User: Which surface does this nanobody cover on its target, a GSKIP domain-containing protein from Strongyloidea?

Target: MRSQLEEEAVEAVREFSYAVQSLCISEMLPRTNELLFLNLTTLEGKSYCIELTAKGWRIASNRADCMNGDFRQLHVHTQYFESLNQLLDSISPSYRQRFGEKLNEKLSNLGK

Starting nanobody: EVQLLESGGGLVQPGGSLRLSCAASGFNISKHLISWVRQAPGKGPEWVSGISGSSGYAYYADSVKGRFTISRDNSKNTLYLQMNSLRAEDTAVYYCARIDLKYGLSEIKVAYRGQGTLVTVSS

Structure prediction before any mutation:
Amino acid sequence: MRSQLEEEAVEAVREFSYAVQSLCISEMLPRTNELLFLNLTTLEGKSYCIELTAKGWRIASNRADCMNGDFRQLHVHTQYFESLNQLLDSISPSYRQRFGEKLNEKLSNLGK
Amino acid sequence: EVQLLESGGGLVQPGGSLRLSCAASGFNISKHLISWVRQAPGKGPEWVSGISGSSGYAYYADSVKGRFTISRDNSKNTLYLQMNSLRAEDTAVYYCARIDLKYGLSEIKVAYRGQGTLVTVSS
Repeated sequence: MRSQLEEEAVEAVREFSYAVQSLCISEMLPRTNELLFLNLTTLEGKSYCIELTAKGWRIASNRADCMNGDFRQLHVHTQYFESLNQLLDSISPSYRQRFGEKLNEKLSNLGK
Repeated sequence: EVQLLESGGGLVQPGGSLRLSCAASGFNISKHLISWVRQAPGKGPEWVSGISGSSGYAYYADSVKGRFTISRDNSKNTLYLQMNSLRAEDTAVYYCARIDLKYGLSEIKVAYRGQGTLVTVSS
């Protein structure tokens, strides 16, 4: 049985795959009931390692399977987002565009 | 308690302008997708515009692009819609709505909306 945290991560992989090049749970980094990591490649081709805990989603580093961020950009690596949508919205212009196109398509059919 | 309160509607001539406001309480608008949705008499709801939480990136329906501008003032927890070059087909009740995006595009859910403000564009 997957933990609540693992269930959240699996759902995020499913739901956001359309708007990223890749998103997967790390097999190399620690995974517990309270901590896991995901490897993200944005549509722009930029890589990130994302920490997920009860505090939310955090950019751990700019490389897959790497927990160690750039110490010169500590403010980036200490910010927590409540959702992956908020995180992607903050770092990926192509995510914003693709999300907006799909949002417009889906919401223009509200009356139907 | 989450509340959204729209204001600024009224009667305006074609080609005129109006600015709608939406005062939010019980949540922080800078953390959510907040949108304007309108409903013309006898028609279903139509999404008009939205502003993303993290980046403040603005989204527009094709029918209003170039004429409407969405904005927000996070210090006042307030969303705005500047409507220019108004047309008769813009006549509707305008609602401010918080859109739940946890599920991305697989399920879009209107979590809350206000009572609306009426905009009438008429000669």

Advisor: It covers a mostly helical face, with a polar patch around target Gln86, Asp89 and Arg96 and a hydrophobic stretch along Phe99, Leu103 and Leu107. Every structure here is modeled, and every verdict on binding is a prediction from those models, not a measurement. Numbering is sequential along each chain and follows no antibody scheme.

User: The first step is Ser55Arg/Leu105Ile. Binder Ser55, in CDR2, hydrogen-bonds to target Asp89 and touches Arg96, while Leu105, in CDR3, rests on target Phe99, Lys102 and Leu103. Is it true, as my colleague thinks, that this variant binds more poorly?

Advisor: Yes, the prediction agrees, so the start remains the working design. Ile105 keeps those neighbors and adds target Tyr18, but Arg55 finds no lasting partner, and binder Ser52 and Ser54 lose hydrogen bonds too. The disturbed CDR2 is the likelier cause, though this step cannot separate the substitutions.

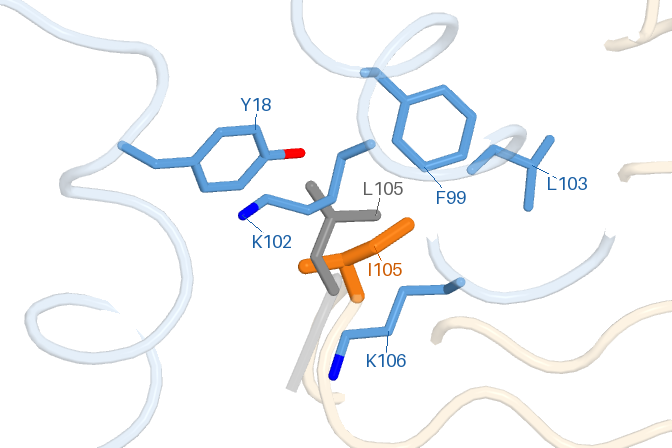
Leu105Ile, with the old side chain gray and the new one orange, beside target Tyr18, Phe99, Lys102, Leu103 and Lys106 in blue. In every panel, a dashed line is a polar contact in that particular model; some don't hold up in repeat predictions, and the text doesn't count them.

User: In CDR1, the backbone of Lys31 hydrogen-bonds to target Gln86. After Lys31Leu, how well does the nanobody bind?

Advisor: About as well as before, by prediction, so Lys31 stays. Leucine makes the same backbone bond, which presumably depends little on the side chain.

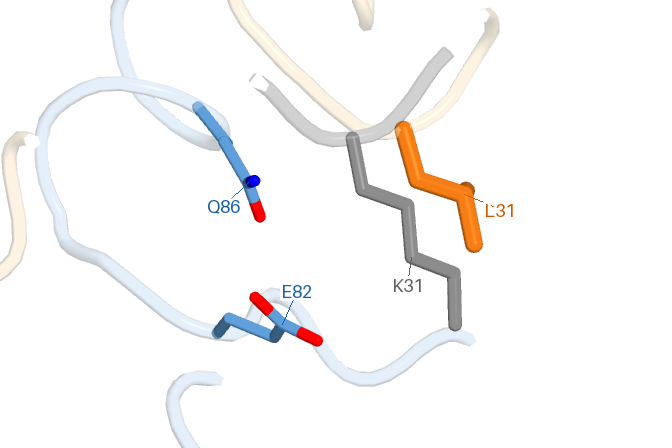
Lys31Leu near target Glu82 and Gln86.

User: Binder Ser55 holds target Asp89 through both its hydroxyl and its backbone. Say whether Ser55Tyr raises binding.

Advisor: It doesn't; predicted binding falls, and serine stays. Tyrosine lies against target Asp89, Ser90 and Arg96 and bonds to the Ser90 backbone, but both bonds to Asp89 disappear, as does the one from binder Ser54. The ring's contacts apparently cannot replace that close polar fit.

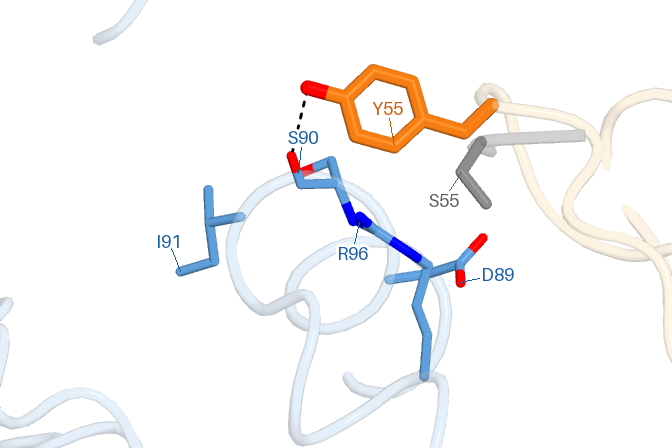
Ser55Tyr with target Asp89, Ser90, Ile91 and Arg96.

User: In CDR2, Ser54 bonds to the backbone of target Gln86 and contacts Asp89 and Ser90, while binder Tyr57 leans on target Arg96. My colleague expects Ser54Ile/Tyr57Glu to weaken binding. Do you agree?

Advisor: No, it is predicted to bind more strongly and becomes the working design. Ile54 gives up the hydroxyl bond but nestles against target Gln86, Asp89 and Ser90, keeping its backbone bond to Asp89. Glu57 still touches target Arg96. Broader packing and a negative charge near arginine could each help, but neither is tested alone.

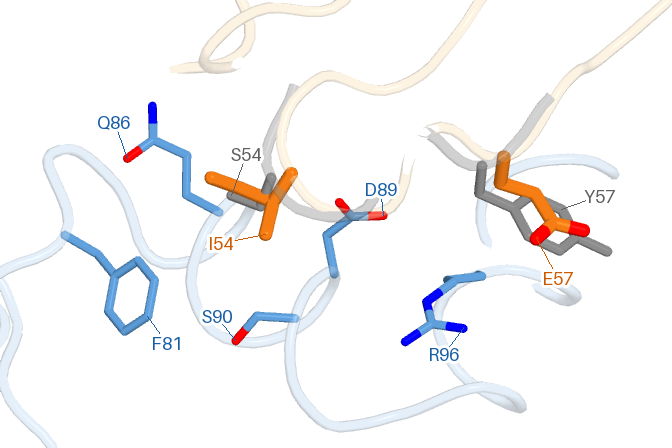
Ser54Ile/Tyr57Glu with target Phe81, Gln86, Asp89, Ser90 and Arg96.

User: Binder Lys31 still has just its backbone bond to target Gln86. How does binding look after Lys31Arg?

Advisor: Probably much as before, the model suggests, so it is not adopted. Arginine keeps that bond and adds a salt bridge to target Glu82, while a backbone bond between binder Pro45 and target Gly111 is lost. Salt bridges often gain little when water competes for the charges, which may apply here.

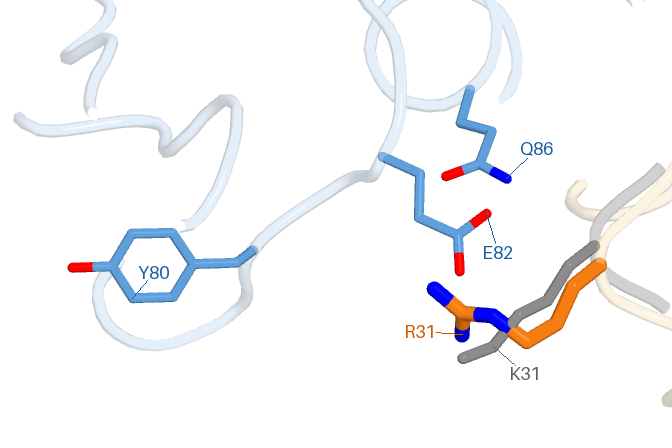
Lys31Arg near target Tyr80, Glu82 and Gln86.

User: Glu107, in CDR3, has no regular contact with the target. Does Glu107Arg raise binding?

Advisor: It does in the prediction, and it joins the working design. Arg107 forms a salt bridge with target Glu11, although binder Pro45 loses its backbone bond here too. Reversing the charge plausibly turns a mismatch with an acidic patch into an attraction.

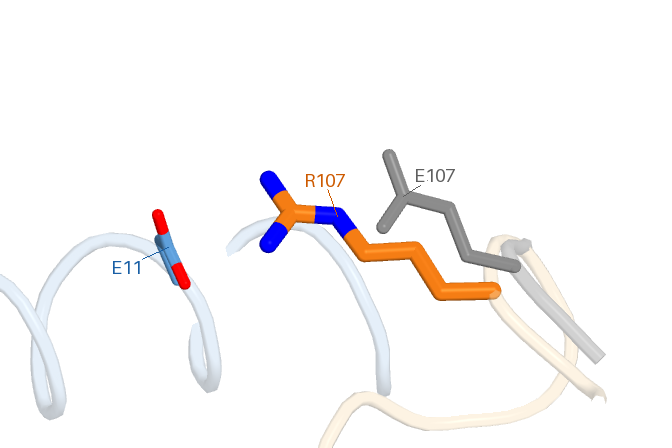
Glu107Arg beside target Glu11.

User: Leu33, in CDR1, sits against target Phe99 and Leu103. Is my colleague justified in thinking Leu33Ile binds less well?

Advisor: Yes, computed binding is weaker, so leucine stays. Ile33 reaches only Phe99, and binder Leu101 loses contact with target Asn85. Branching closer to the backbone seems to fit less well, despite similar hydrophobicity.

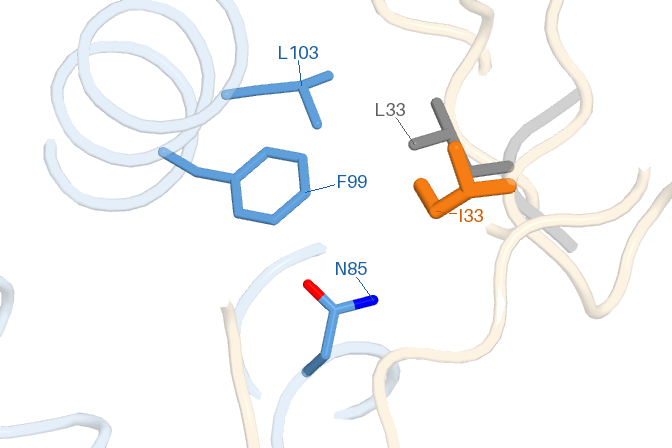
Leu33Ile with target Asn85, Phe99 and Leu103.

User: Binder Ser55 still bonds twice to target Asp89 and touches Arg96. How well does the nanobody bind after Ser55Ile?

Advisor: Less well, by prediction, and the substitution is dropped. Isoleucine keeps only the Arg96 contact. Binder Ser52 releases target Asp89, and binder Ile54 leaves target Gln86 and Ser90. A new salt bridge from binder Glu57 to target Arg96 apparently cannot compensate.

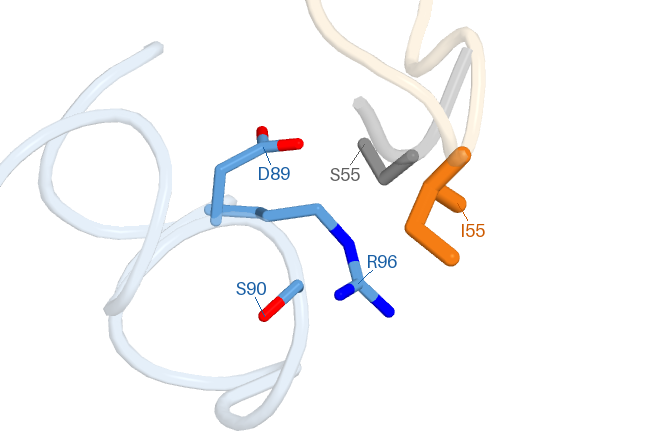
Ser55Ile with target Asp89, Ser90 and Arg96.

User: Ser52, in CDR2, also hydrogen-bonds to target Asp89. Say whether Ser52Tyr strengthens binding.

Advisor: It doesn't; modeled binding drops, so Ser52 remains. Tyrosine touches target Asn85, Asp89 and Phe99 and bonds to the Gln86 backbone. Binder Glu57 and Leu101 gain polar links as well. Yet the serine's bond to Asp89 is gone and binder Ile54 loses packing, suggesting that the ring displaces a well-seated loop.

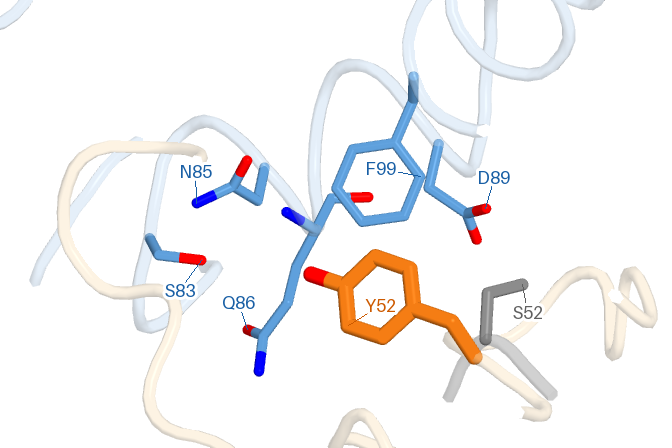
Ser52Tyr among target Ser83, Asn85, Gln86, Asp89 and Phe99.

User: What about Ser55Arg alone, replacing the serine that bonds twice to target Asp89? My colleague expects poorer binding.

Advisor: Your colleague has the prediction's support: it is far poorer, and is discarded. Arg55 bonds to the backbone of target Ser90 but brings its positive charge against target Arg96. Binder positions 52 and 55 lose their bonds to Asp89, and binder Tyr59 loses its bond to the Arg96 backbone. Repulsion probably compounds these losses, even though binder Glu57 gains a salt bridge.

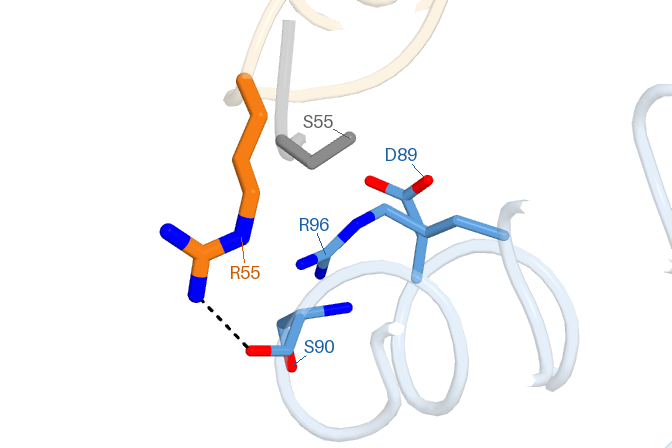
Ser55Arg with target Asp89, Ser90 and Arg96.

User: And how is binding after Ser55Lys, at that same spot beside target Asp89 and Arg96?

Advisor: It is expected to be weaker than the working design's, so serine stays. Lysine touches only Arg96, with the same gain and losses elsewhere as isoleucine. Aromatic, aliphatic and basic replacements all forfeit the bonds to Asp89, which is the likely common cause.

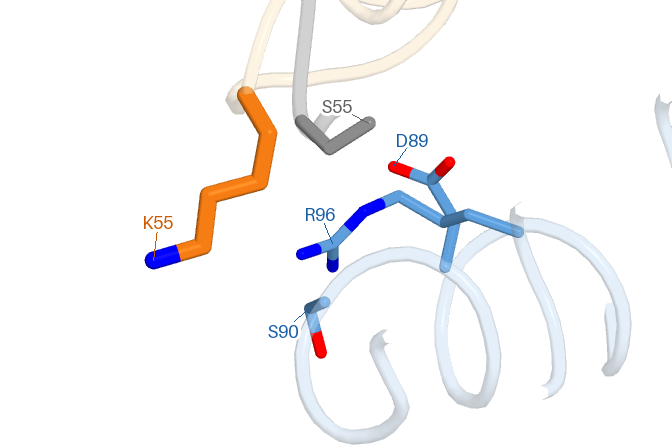
Ser55Lys with target Asp89, Ser90 and Arg96.

User: Ile108, in CDR3, rests on target Leu107. Does Ile108Tyr increase binding?

Advisor: It does, according to the model, and it is carried forward. Tyr108 keeps that contact and also reaches target Leu110, so the larger ring probably covers more of the hydrophobic stretch.

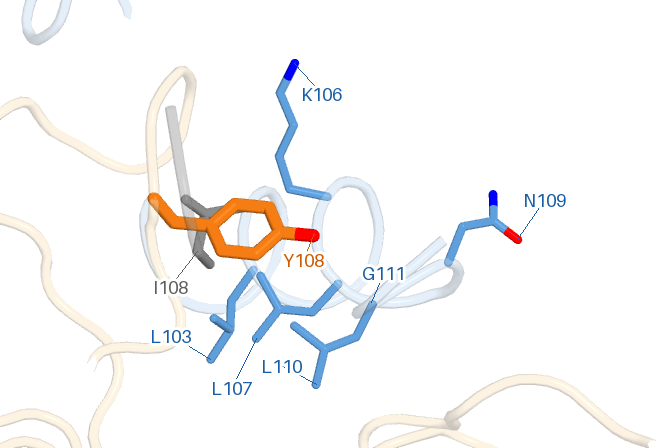
Ile108Tyr with target Leu103, Lys106, Leu107 and Leu110.

User: Also in CDR3, Leu101 contacts target Asn85 and Phe99, and the binder's Lys102 forms a salt bridge with target Glu8. My colleague suspects Leu101Thr/Lys102Arg binds more poorly. What is your view?

Advisor: No, predicted binding is comparable, and the working design is unchanged. Thr101 hydrogen-bonds to target Asn85 and still touches Phe99, while Arg102 trades the salt bridge for contact with target Ser83. Binder Ile54 loses its packing against target Asp89. Gains and losses may roughly cancel.

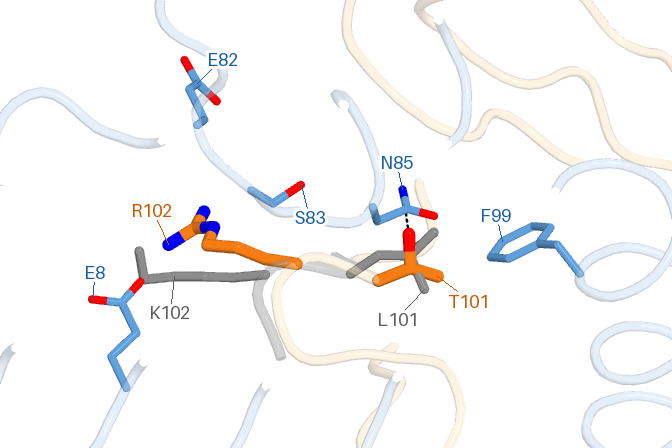
Leu101Thr/Lys102Arg with target Glu8, Glu82, Ser83, Asn85 and Phe99.

User: After Lys102Arg alone, replacing the partner of target Glu8, how well does the nanobody bind?

Advisor: About as well as before in the model, so lysine stays. Arginine only grazes target Ser83, and binder Ile54 again loses some packing. The bridge to Glu8 vanishes, so it seems to contribute little.

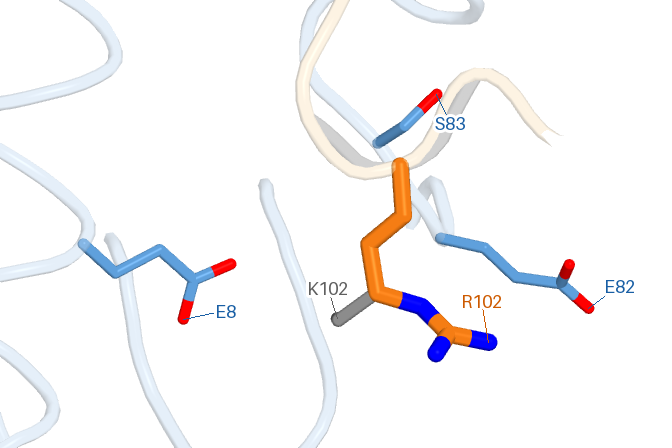
Lys102Arg near target Glu8, Glu82 and Ser83.

User: Say whether Leu101Thr alone, replacing the leucine against target Asn85 and Phe99, raises binding.

Advisor: It doesn't; computed binding is flat, and leucine is retained. Threonine bonds to Asn85 but leaves Phe99, while binder Lys102 picks up target Ser83. A polar contact may be offsetting lost packing.

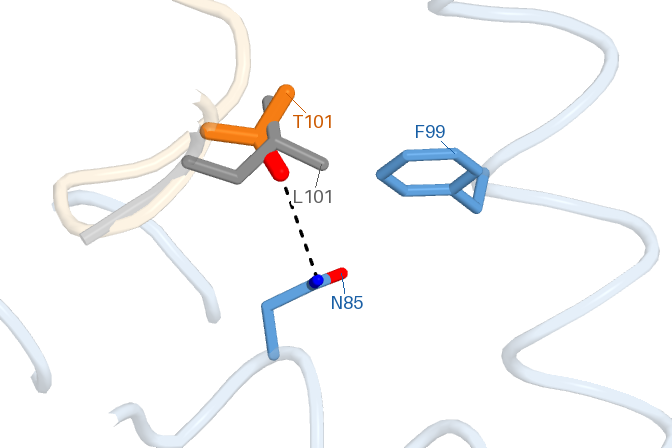
Leu101Thr with target Asn85 and Phe99.

User: Tyr59, in CDR2, bonds to the backbone of target Arg96 and lies across Phe99, Gly100 and Leu103. Tyr103, in CDR3, just brushes target Glu15. Does Tyr59Asn/Tyr103Asn bind more poorly, as my colleague thinks?

Advisor: Yes, predicted binding is far weaker, and the pair is dropped. Asn59 retains only target Leu103, and Asn103 touches target Glu11. Binder Ser52, Tyr60 and Leu101 lose their links to target Asp89, Asn104 and Asn85, respectively. Losing the Tyr59 ring is the more plausible cause, but neither substitution is isolated.

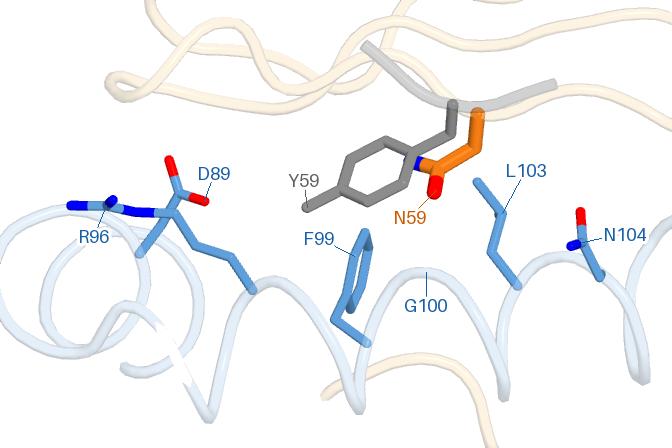
Tyr59Asn with target Arg96, Phe99, Gly100, Leu103 and Asn104.

User: Which design comes out best overall?

Advisor: The one carrying Ser54Ile/Tyr57Glu/Glu107Arg/Ile108Tyr. It is predicted to bind far better than the start, with a confidently modeled interface.

Final nanobody: EVQLLESGGGLVQPGGSLRLSCAASGFNISKHLISWVRQAPGKGPEWVSGISGISGEAYYADSVKGRFTISRDNSKNTLYLQMNSLRAEDTAVYYCARIDLKYGLSRYKVAYRGQGTLVTVSS

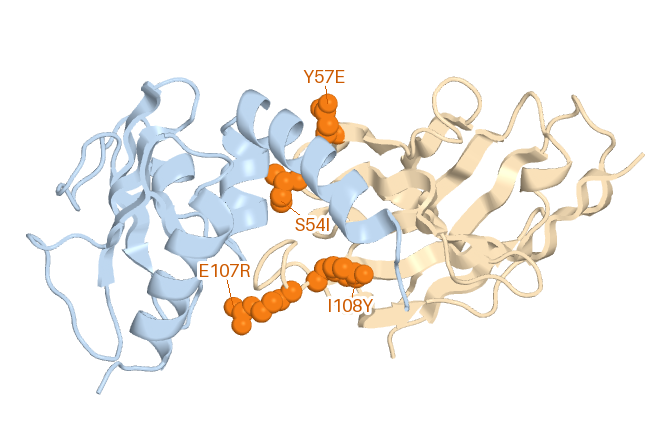
The final complex, with the target pale blue, the binder pale orange and the side chains that differ from the start as orange spheres.

User: What does this target want from a binder?

Advisor: The predictions favor small hydrogen-bonding side chains around target Asp89, supplied by binder Ser52 and Ser55. Beside them, they favor Ile54 and Glu57 as a pair, and in CDR3 a positive Arg107 facing target Glu11.

The target's hydrophobic stretch, from Phe99 to Leu110, is modeled as covered by large nonpolar or aromatic side chains: binder Trp47, Tyr59, Leu105 and Tyr108. Leucine is preferred to isoleucine at binder position 33, whereas positions 31, 101 and 102 tolerate the substitutions tried without benefiting.

The predictions argue against bulk at binder positions 52 and 55, above all arginine at 55 next to target Arg96, and against replacing binder Tyr59 and Tyr103 together with asparagine. Extra contacts do not appear to pay when they cost the hydrogen bonds to target Asp89.